# Nanobody changes at the surface of HypA

An arginine on a loop of HypA, a hydrogenase maturation factor from the Terrabacteria group, offered a positive charge amid largely hydrophobic surroundings. A 122-residue nanobody was modelled against this site. All structures and binding effects here were computed, not measured, and may be mistaken.

Target sequence: MHELSVASDLLELVQAELKGQEVQVESIHLKLGVLAGVVKEALEFSFEVVTQRTELAGAKLLIEDVPLGIYCLNCKAEKVLEGVQSLRCPECGQLSGDIRQGKELELVTLAVRDLERQEVYG

Starting nanobody: QVQLQESGGGLVQAGGSLRLSCAVSGSTVIFILQDWYRQAPGKQRELVASLIMGIFTDYADSVKGRFTITRDNAKNTVYLQMNSLKPEDTAVYYCHALMGSLARFSSEDDYWGQGTQVTVSS

Predicted structure:
């Protein structure tokens, strides 16, 4: 249900970006952070469902998973975490609220192909 | 427009307890991160307690075992129960929330309250 709503919003966003252009969308690159609360496979299925009867039918949804990352003041470095159960630095154990990645739900790019036109003389 | 409002701060003797509340208004959007921070005079703001995706909790070592973060979904309110308070807990406490959304152009993913003063006398 949440993923269906997200998929519908994504469809509208892509349509708005391409309004007035005669292109075929080949792929859609989306960043999906672990904190976004969106199940990747459910989103992929939902997107297929909402695009079936649109000009986006058959476009590939390419999802880049982004793990949770914090900045650790003690280590003075960014750290990538496993999972979302804790905000602790995996090296020193210090708690950090400085989230540097993992919040994404972001349309990154569209790969498109121009549609050929045929002139008709009548 | 989302707004966070803290309450429940005040003056308490060492060893006492307080419960802070953070009421969320202006939206029914589900937050993926809800936290409490604190800032003592002359110190950097520090993360005290975190509720991650409504399920996982994490705490700074200085408060672990004494502080508990909870959420009441019906009231759209997050609480920080603070027990066995020490003078070192004296600070302004801020609630913070991170909203999950599909947004490329929004800078309003993070929301902060105005803070509530907690003073622990020895």
């Amino acid at each position: 249900m949440h993923e269906l709503s997200v998929a519908s919003d994504l469809l509208e966003l892509v349509q708005a970006e391409l309004k007035g252009q005669e292109v075929q969308v080949e792929s859609i690159h989306l960043k999906l952070g672990v904190l976004a609360g969106v199940v990747k496979e459910a989103l992929e299925f939902s997107f297929e469902v909402v695009t079936q009867r649109t000009e986006l039918a058959g476009a590939k949804l390419l999802i880049e998973d982004v793990p949770l990352g914090i900045y650790c003041l003690n280590c003075k470095a960014e750290k990538v975490l496993e999972g979302v159960q804790s905000l602790r630095c995996p090296e020193c154990g210090q708690l950090s609220g400085d989230i540097r990645q993992g919040k994404e739900l972001e349309l990154v790019t569209l790969a498109v192909r121009d549609l050929e036109r045929q002139e008709v003389y009548g | 427009q989302v707004q966070l409002q803290e309450s429940g701060g005040g003056l308490v003797q060492a060893g006492g307890s307080l419960r802070l509340s953070c009421a969320v208004s202006g939206s029914t959007v589900i937050f993926i991160l809800q936290d409490w921070y604190r800032q003592a005079p002359g110190k950097q703001r520090e993360l005290v307690a975190s509720l991650i995706m409504g399920i996982f909790t994490d705490y700074a070592d200085s408060v672990k075992g004494r502080f508990t973060i909870t959420r009441d979904n019906a009231k759209n309110t997050v609480y920080l129960q603070m027990n066995s308070l020490k003078p070192e807990d004296t600070a302004v406490y801020y609630c913070h929330a991170l909203m999950g959304s599909l947004a490329r152009f929004s800078s309003e993913d993070d929301y902060w309250g105005q803070g509530t003063q907690v003073t622990v006398s020895s």

Numbering runs sequentially along each chain, without an antibody scheme. Target residues are labelled HypA; all others are the nanobody's. Initially, CDR2 lay along HypA V84 to R88, CDR1 met HypA L35, A36 and I99, and CDR3 reached HypA D9, L10, K103 and L105. Each mutant was made from and compared with the best design so far, called the working design.

## Y to N at position 59, R to K at position 104

Predicted binding was unchanged, and the starting nanobody remained the working design. CDR2 position 59 bonded to HypA R88 through its backbone, which asparagine could do equally well. In CDR3, R104 had only grazed the target, and lysine found no stable contact.

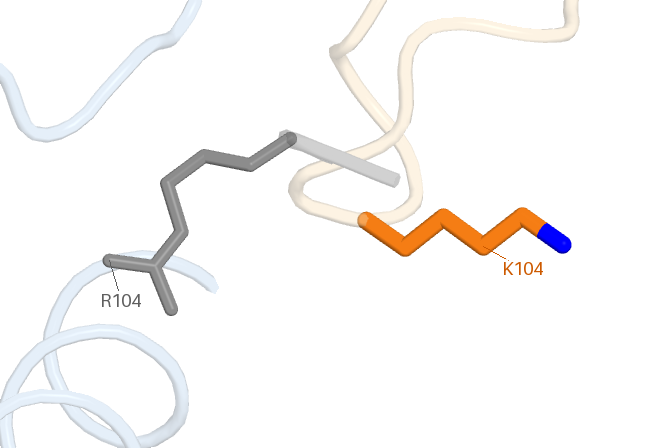
R to K at position 104, with no target residue near enough to draw; close-ups show old side chains gray, new ones orange and target residues blue. Each close-up shows one of several predicted models, with close polar atoms joined by dashes; the text follows the consensus of the predictions, so the two can differ.

## I to S at position 52, T to I at position 57

These CDR2 changes gave a predicted loss. I52 had rested against HypA V84, S86 and L87. Serine hydrogen-bonded to the HypA V84 backbone instead, and the pose shifted. Position 57 contributed little either way, so losing isoleucine's hydrophobic fit at 52 was the likelier cause.

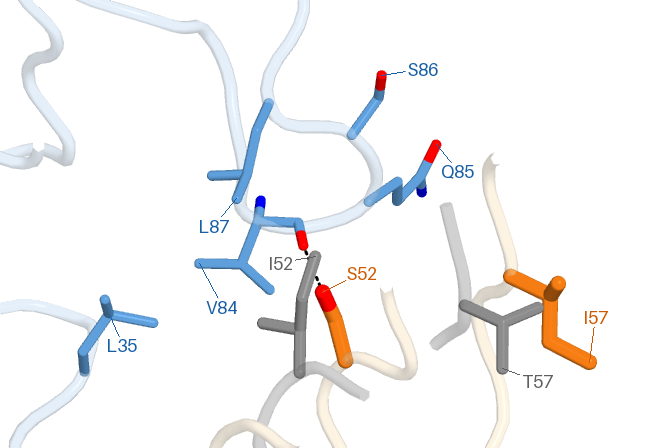
I to S at position 52 and T to I at position 57, with HypA L35 and V84 to L87.

## L to I at position 33, F to I at position 56, Y to H at position 59, R to G at position 104

Predicted binding was reduced. CDR1 I33 and CDR2 I56 and H59 kept their predecessors' partners, and G104 stayed peripheral. However, I52 and M53 lost HypA V84, suggesting a looser CDR2 fit that could not be traced to one change.

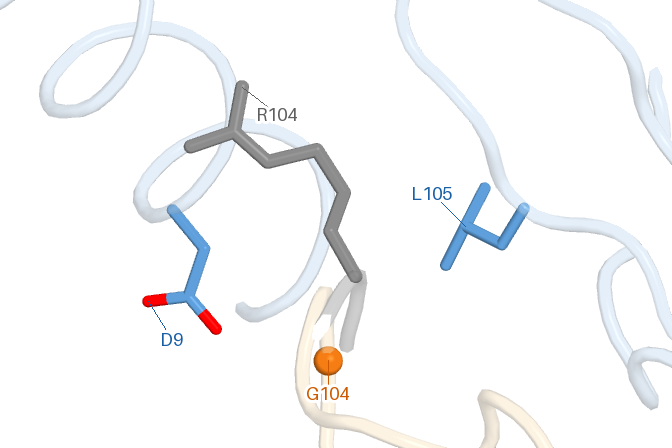
R to G at position 104, with HypA D9 and L105.

## R to K at position 104, E to A at position 108

This CDR3 pair brought a predicted gain and became the working design. E108 had lacked a steady partner, whereas alanine lay against HypA K103 and formed a backbone-to-backbone hydrogen bond with it. K104 only brushed the target and had brought no gain in the first mutant, so the small alanine probably helped by letting the backbones meet.

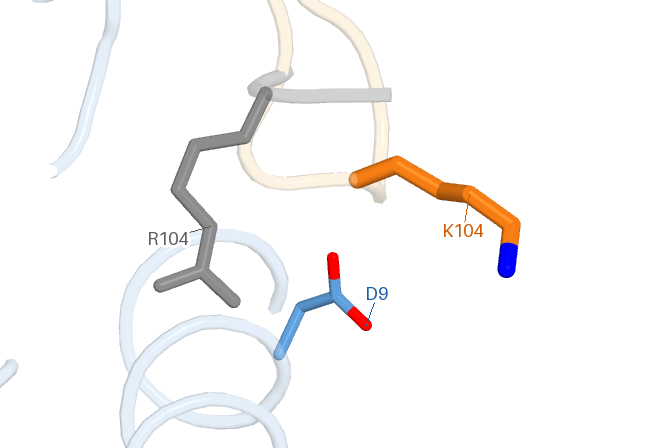
R to K at position 104, with HypA D9.

## I to L at position 52, Y to W at position 59, S to D at position 101, S to D at position 106

The mutant was expected to reduce affinity. L52 touched HypA L87 in place of V84 and S86, and the nanobody's D58 lost its hydrogen bonds to that loop. In CDR3, D101 lost serine's backbone bonds to HypA H2 and A36, while D106 made no stable contact. W59 kept its backbone bond, pointing suspicion toward positions 52 and 101.

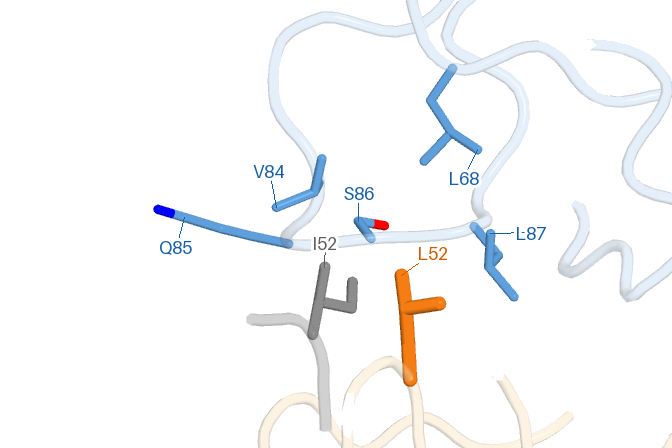
I to L at position 52, with HypA L68 and V84 to L87.

## S to Y at position 101, K to W at position 104, F to H at position 105

A predicted loss followed these CDR3 changes. In the working design, F105 filled a hydrophobic patch including HypA V6, L10, L13, L30, L105 and L107. W104 took over much of it, leaving the more polar H105 along HypA L105 to L107. Y101 added a hydrogen bond to HypA D9, but S107 lost its hold on the target. The new contacts apparently did not compensate for the rearrangement.

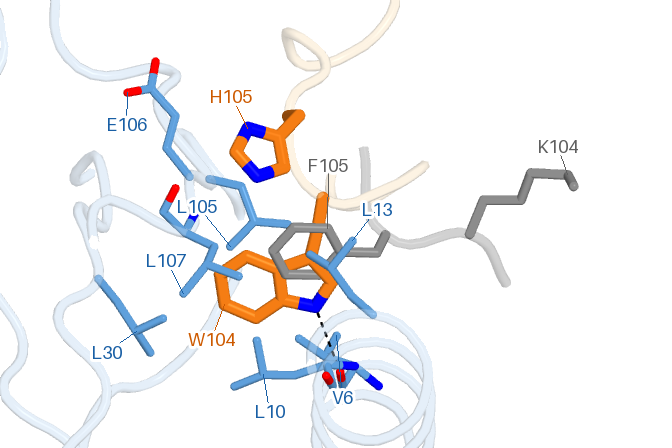
K to W at position 104 and F to H at position 105, with HypA V6, L10, L13, L30 and L105 to L107.

## F to Y at position 56, L to P at position 98, F to V at position 105, S to L at position 107

Predicted binding was sharply reduced, and no reliable complex could be modelled. Valine may have underfilled the F105 patch, and proline may have distorted CDR3 where L98 had met HypA L35 and K103. Without a dependable pose, the four effects could not be separated.

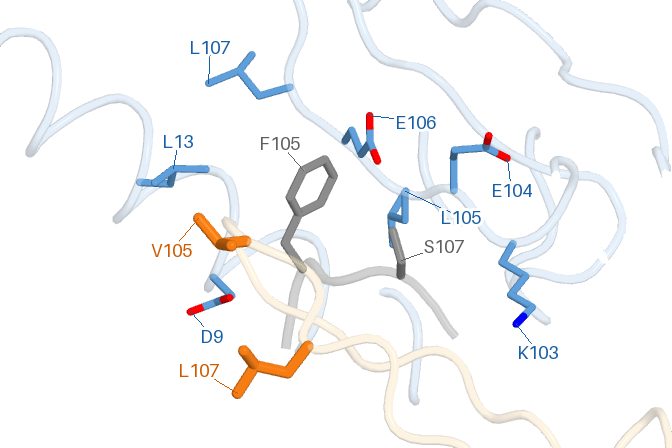
F to V at position 105 and S to L at position 107, laid onto the earlier pose, with HypA D9, L13 and K103 to L107.

## F to Y at position 56, G to R at position 100, S to I at position 106, S to R at position 107

This combination was expected to enhance affinity and was carried forward. CDR3 G100 had only skimmed HypA A36 and G37; arginine hydrogen-bonded to their backbones and leaned on HypA L105. K104 also gained a salt bridge to HypA D9. These additions plausibly outweighed R107 losing serine's contacts and bringing positive charge near HypA K103. Y56 still covered HypA V84 and Q85, and I106 stayed marginal.

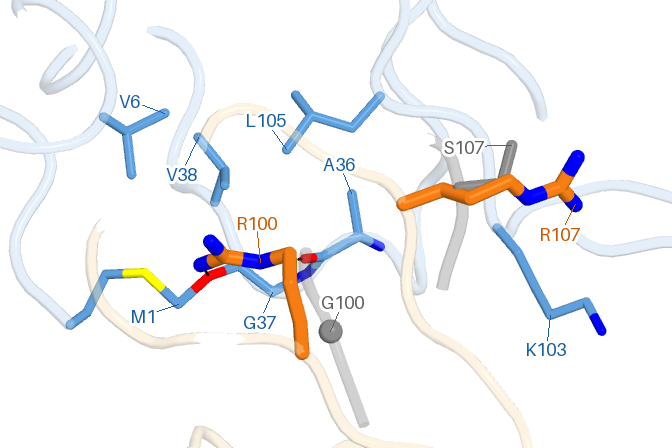
G to R at position 100 and S to R at position 107, with HypA M1, V6, A36 to V38, K103 and L105.

## D to Y at position 58, R to L at position 100, D to M at position 110

The result was a large predicted loss, with no trustworthy pose. CDR2 D58 had hydrogen-bonded to HypA S86 and L87 and paired with HypA R88, while CDR3 D110 had paired with HypA K103. Removing both charges along with the hydrogen-bonding R100 may have cost too much at once.

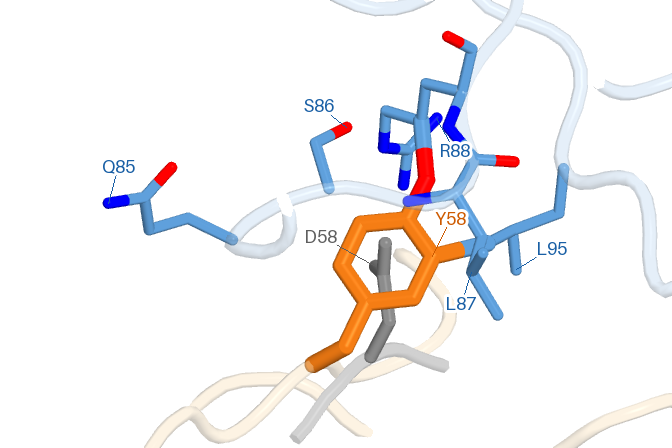
D to Y at position 58, with HypA Q85 to R88 and L95.

## R to I at position 100, F to L at position 105, R to S at position 107

Predicted binding was reduced. I100 touched HypA A36 and L105, but its side chain could not donate hydrogen bonds. Leucine at 105 covered less than the aromatic ring had, missing HypA V6, L30, E106 and L107. Either loss could have outweighed removing the repulsive charge at 107.

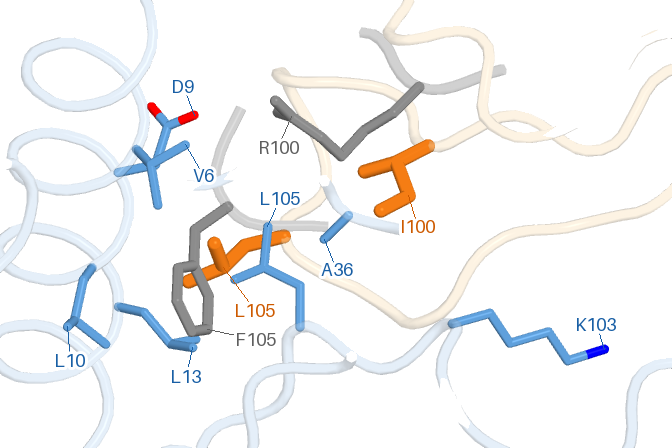
R to I at position 100 and F to L at position 105, with HypA V6, D9, L10, L13, A36, K103 and L105.

## I to N at position 32, A to G at position 103, R to S at position 107

A predicted gain made this mutant the working design. S107 removed the like charge beside HypA K103, lay against HypA E104 and regained its hydrogen bond to the HypA L105 backbone. That was a plausible source of the gain, although the same reversal had not made this bond in the previous mutant. CDR1 N32 kept HypA L35 but lost A36 and G37, and CDR3 position 103 remained peripheral.

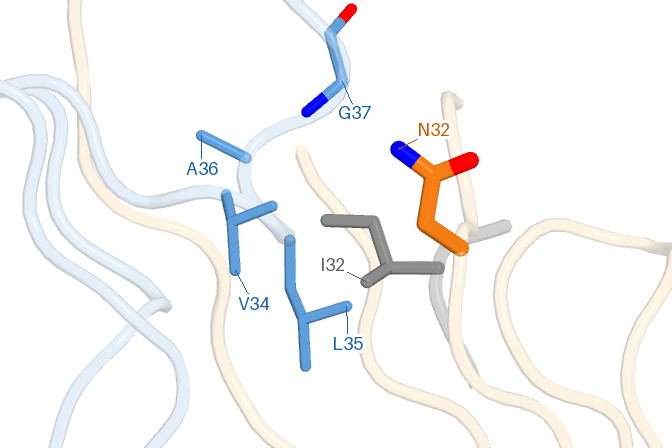
I to N at position 32, with HypA V34 to G37.

## N to L at position 32, I to L at position 106

Predicted binding was essentially unchanged, so neither change was kept. L32 added contact with HypA A36, and L106 grazed HypA L105 as isoleucine had. Both positions seemed tolerant.

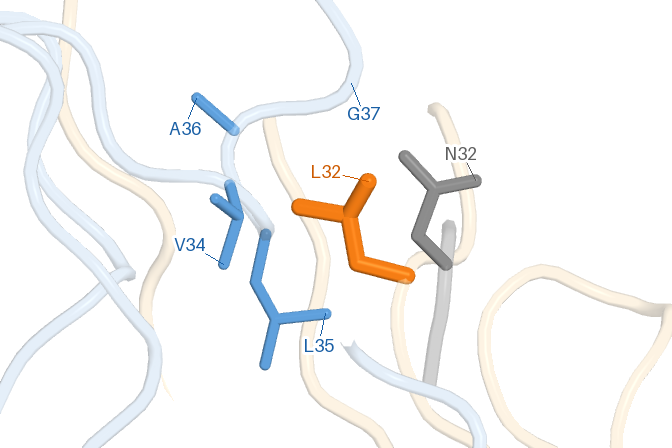
N to L at position 32, with HypA V34 to G37.

## L to I at position 98, F to Y at position 105, I to V at position 106

These conservative CDR3 changes were expected to reduce affinity. I98 traded HypA L35 for I99, and V106 stayed marginal. Y105 hydrogen-bonded to the HypA L107 backbone but no longer packed against HypA V6 or L107. Its hydroxyl may have suited the hydrophobic patch poorly, though I98 could also have contributed.

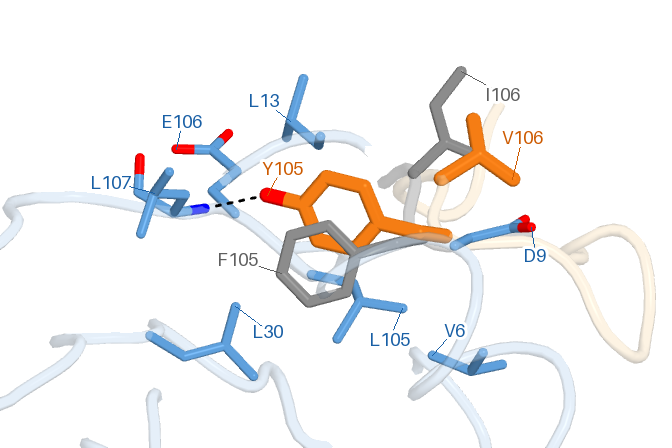
F to Y at position 105 and I to V at position 106, with HypA V6, D9, L13, L30 and L105 to L107.

## G to Q at position 103, A to E at position 108

This pair caused a large predicted loss. Q103 remained peripheral, while E108 touched HypA K103 without alanine's backbone bond, despite their opposite charges. R100 and F105 also lost hydrogen bonds, to HypA A36 and D9 respectively. Glutamate probably unsettled CDR3, consistent with the earlier gain when it was replaced.

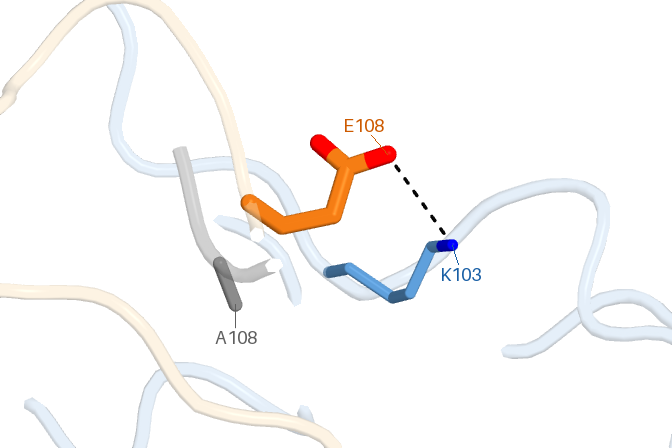
A to E at position 108, with HypA K103.

## D to Q at position 58, G to Y at position 103

Predicted binding held level, and the working design was retained. Q58 gave up the salt bridge to HypA R88 but kept the hydrogen bonds to HypA S86 and L87 and added one to the HypA Q85 backbone. Y103 settled against HypA H2 and S5. The charge at 58 thus seemed dispensable, unless tyrosine masked its loss.

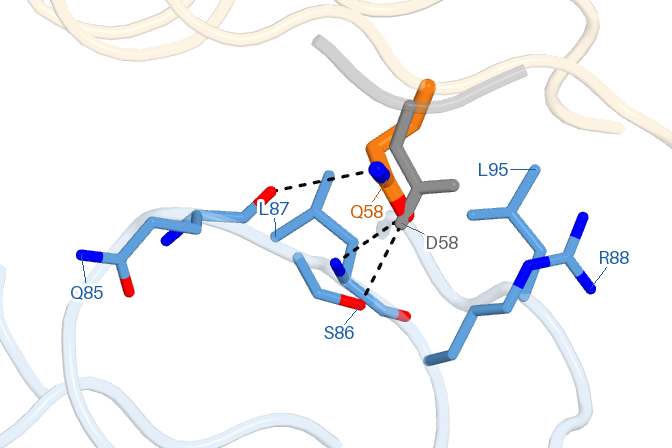
D to Q at position 58, with HypA Q85 to R88 and L95.

## The resulting design

The best design carried N32, Y56, R100, G103, K104, I106 and A108, with position 107 back at serine. Its predicted binding was greatly improved over the start, and its interface was modelled with confidence.

Final nanobody: QVQLQESGGGLVQAGGSLRLSCAVSGSTVIFNLQDWYRQAPGKQRELVASLIMGIYTDYADSVKGRFTITRDNAKNTVYLQMNSLKPEDTAVYYCHALMRSLGKFISADDYWGQGTQVTVSS

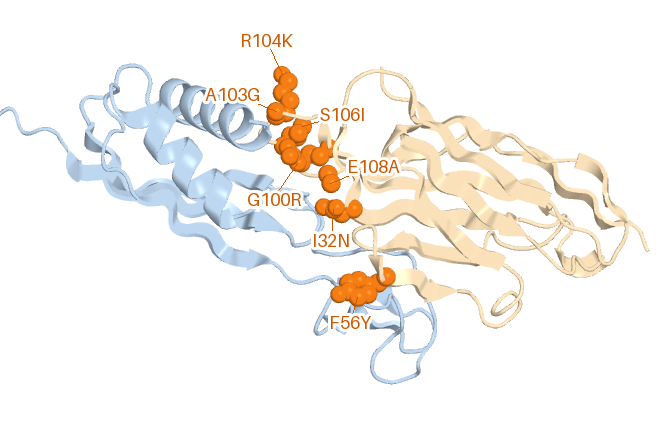
The final complex, with HypA pale blue, the nanobody pale orange and side chains that differ from the start as orange spheres.

## What the predictions favored

In CDR3, the predictions favored phenylalanine at 105 in the hydrophobic patch around HypA L10, L13 and L30; every mutant with a smaller or more polar replacement fared worse, though none changed it alone. They also favored small residues, S107 and A108, bonding to the backbone of HypA L105 and K103, and arginine at 100 reaching the HypA A36 backbone. L98 and the acidic D110 flanked HypA K103 and were best left in place.

In CDR2, they favored isoleucine at 52, an aromatic residue at 56 over HypA V84 and Q85, and a hydrogen-bonding aspartate or glutamine at 58. Positions 32, 59 and 106 appeared more forgiving. The models argued against glutamate at 108, positive charge at 107, and removing several polar anchors together.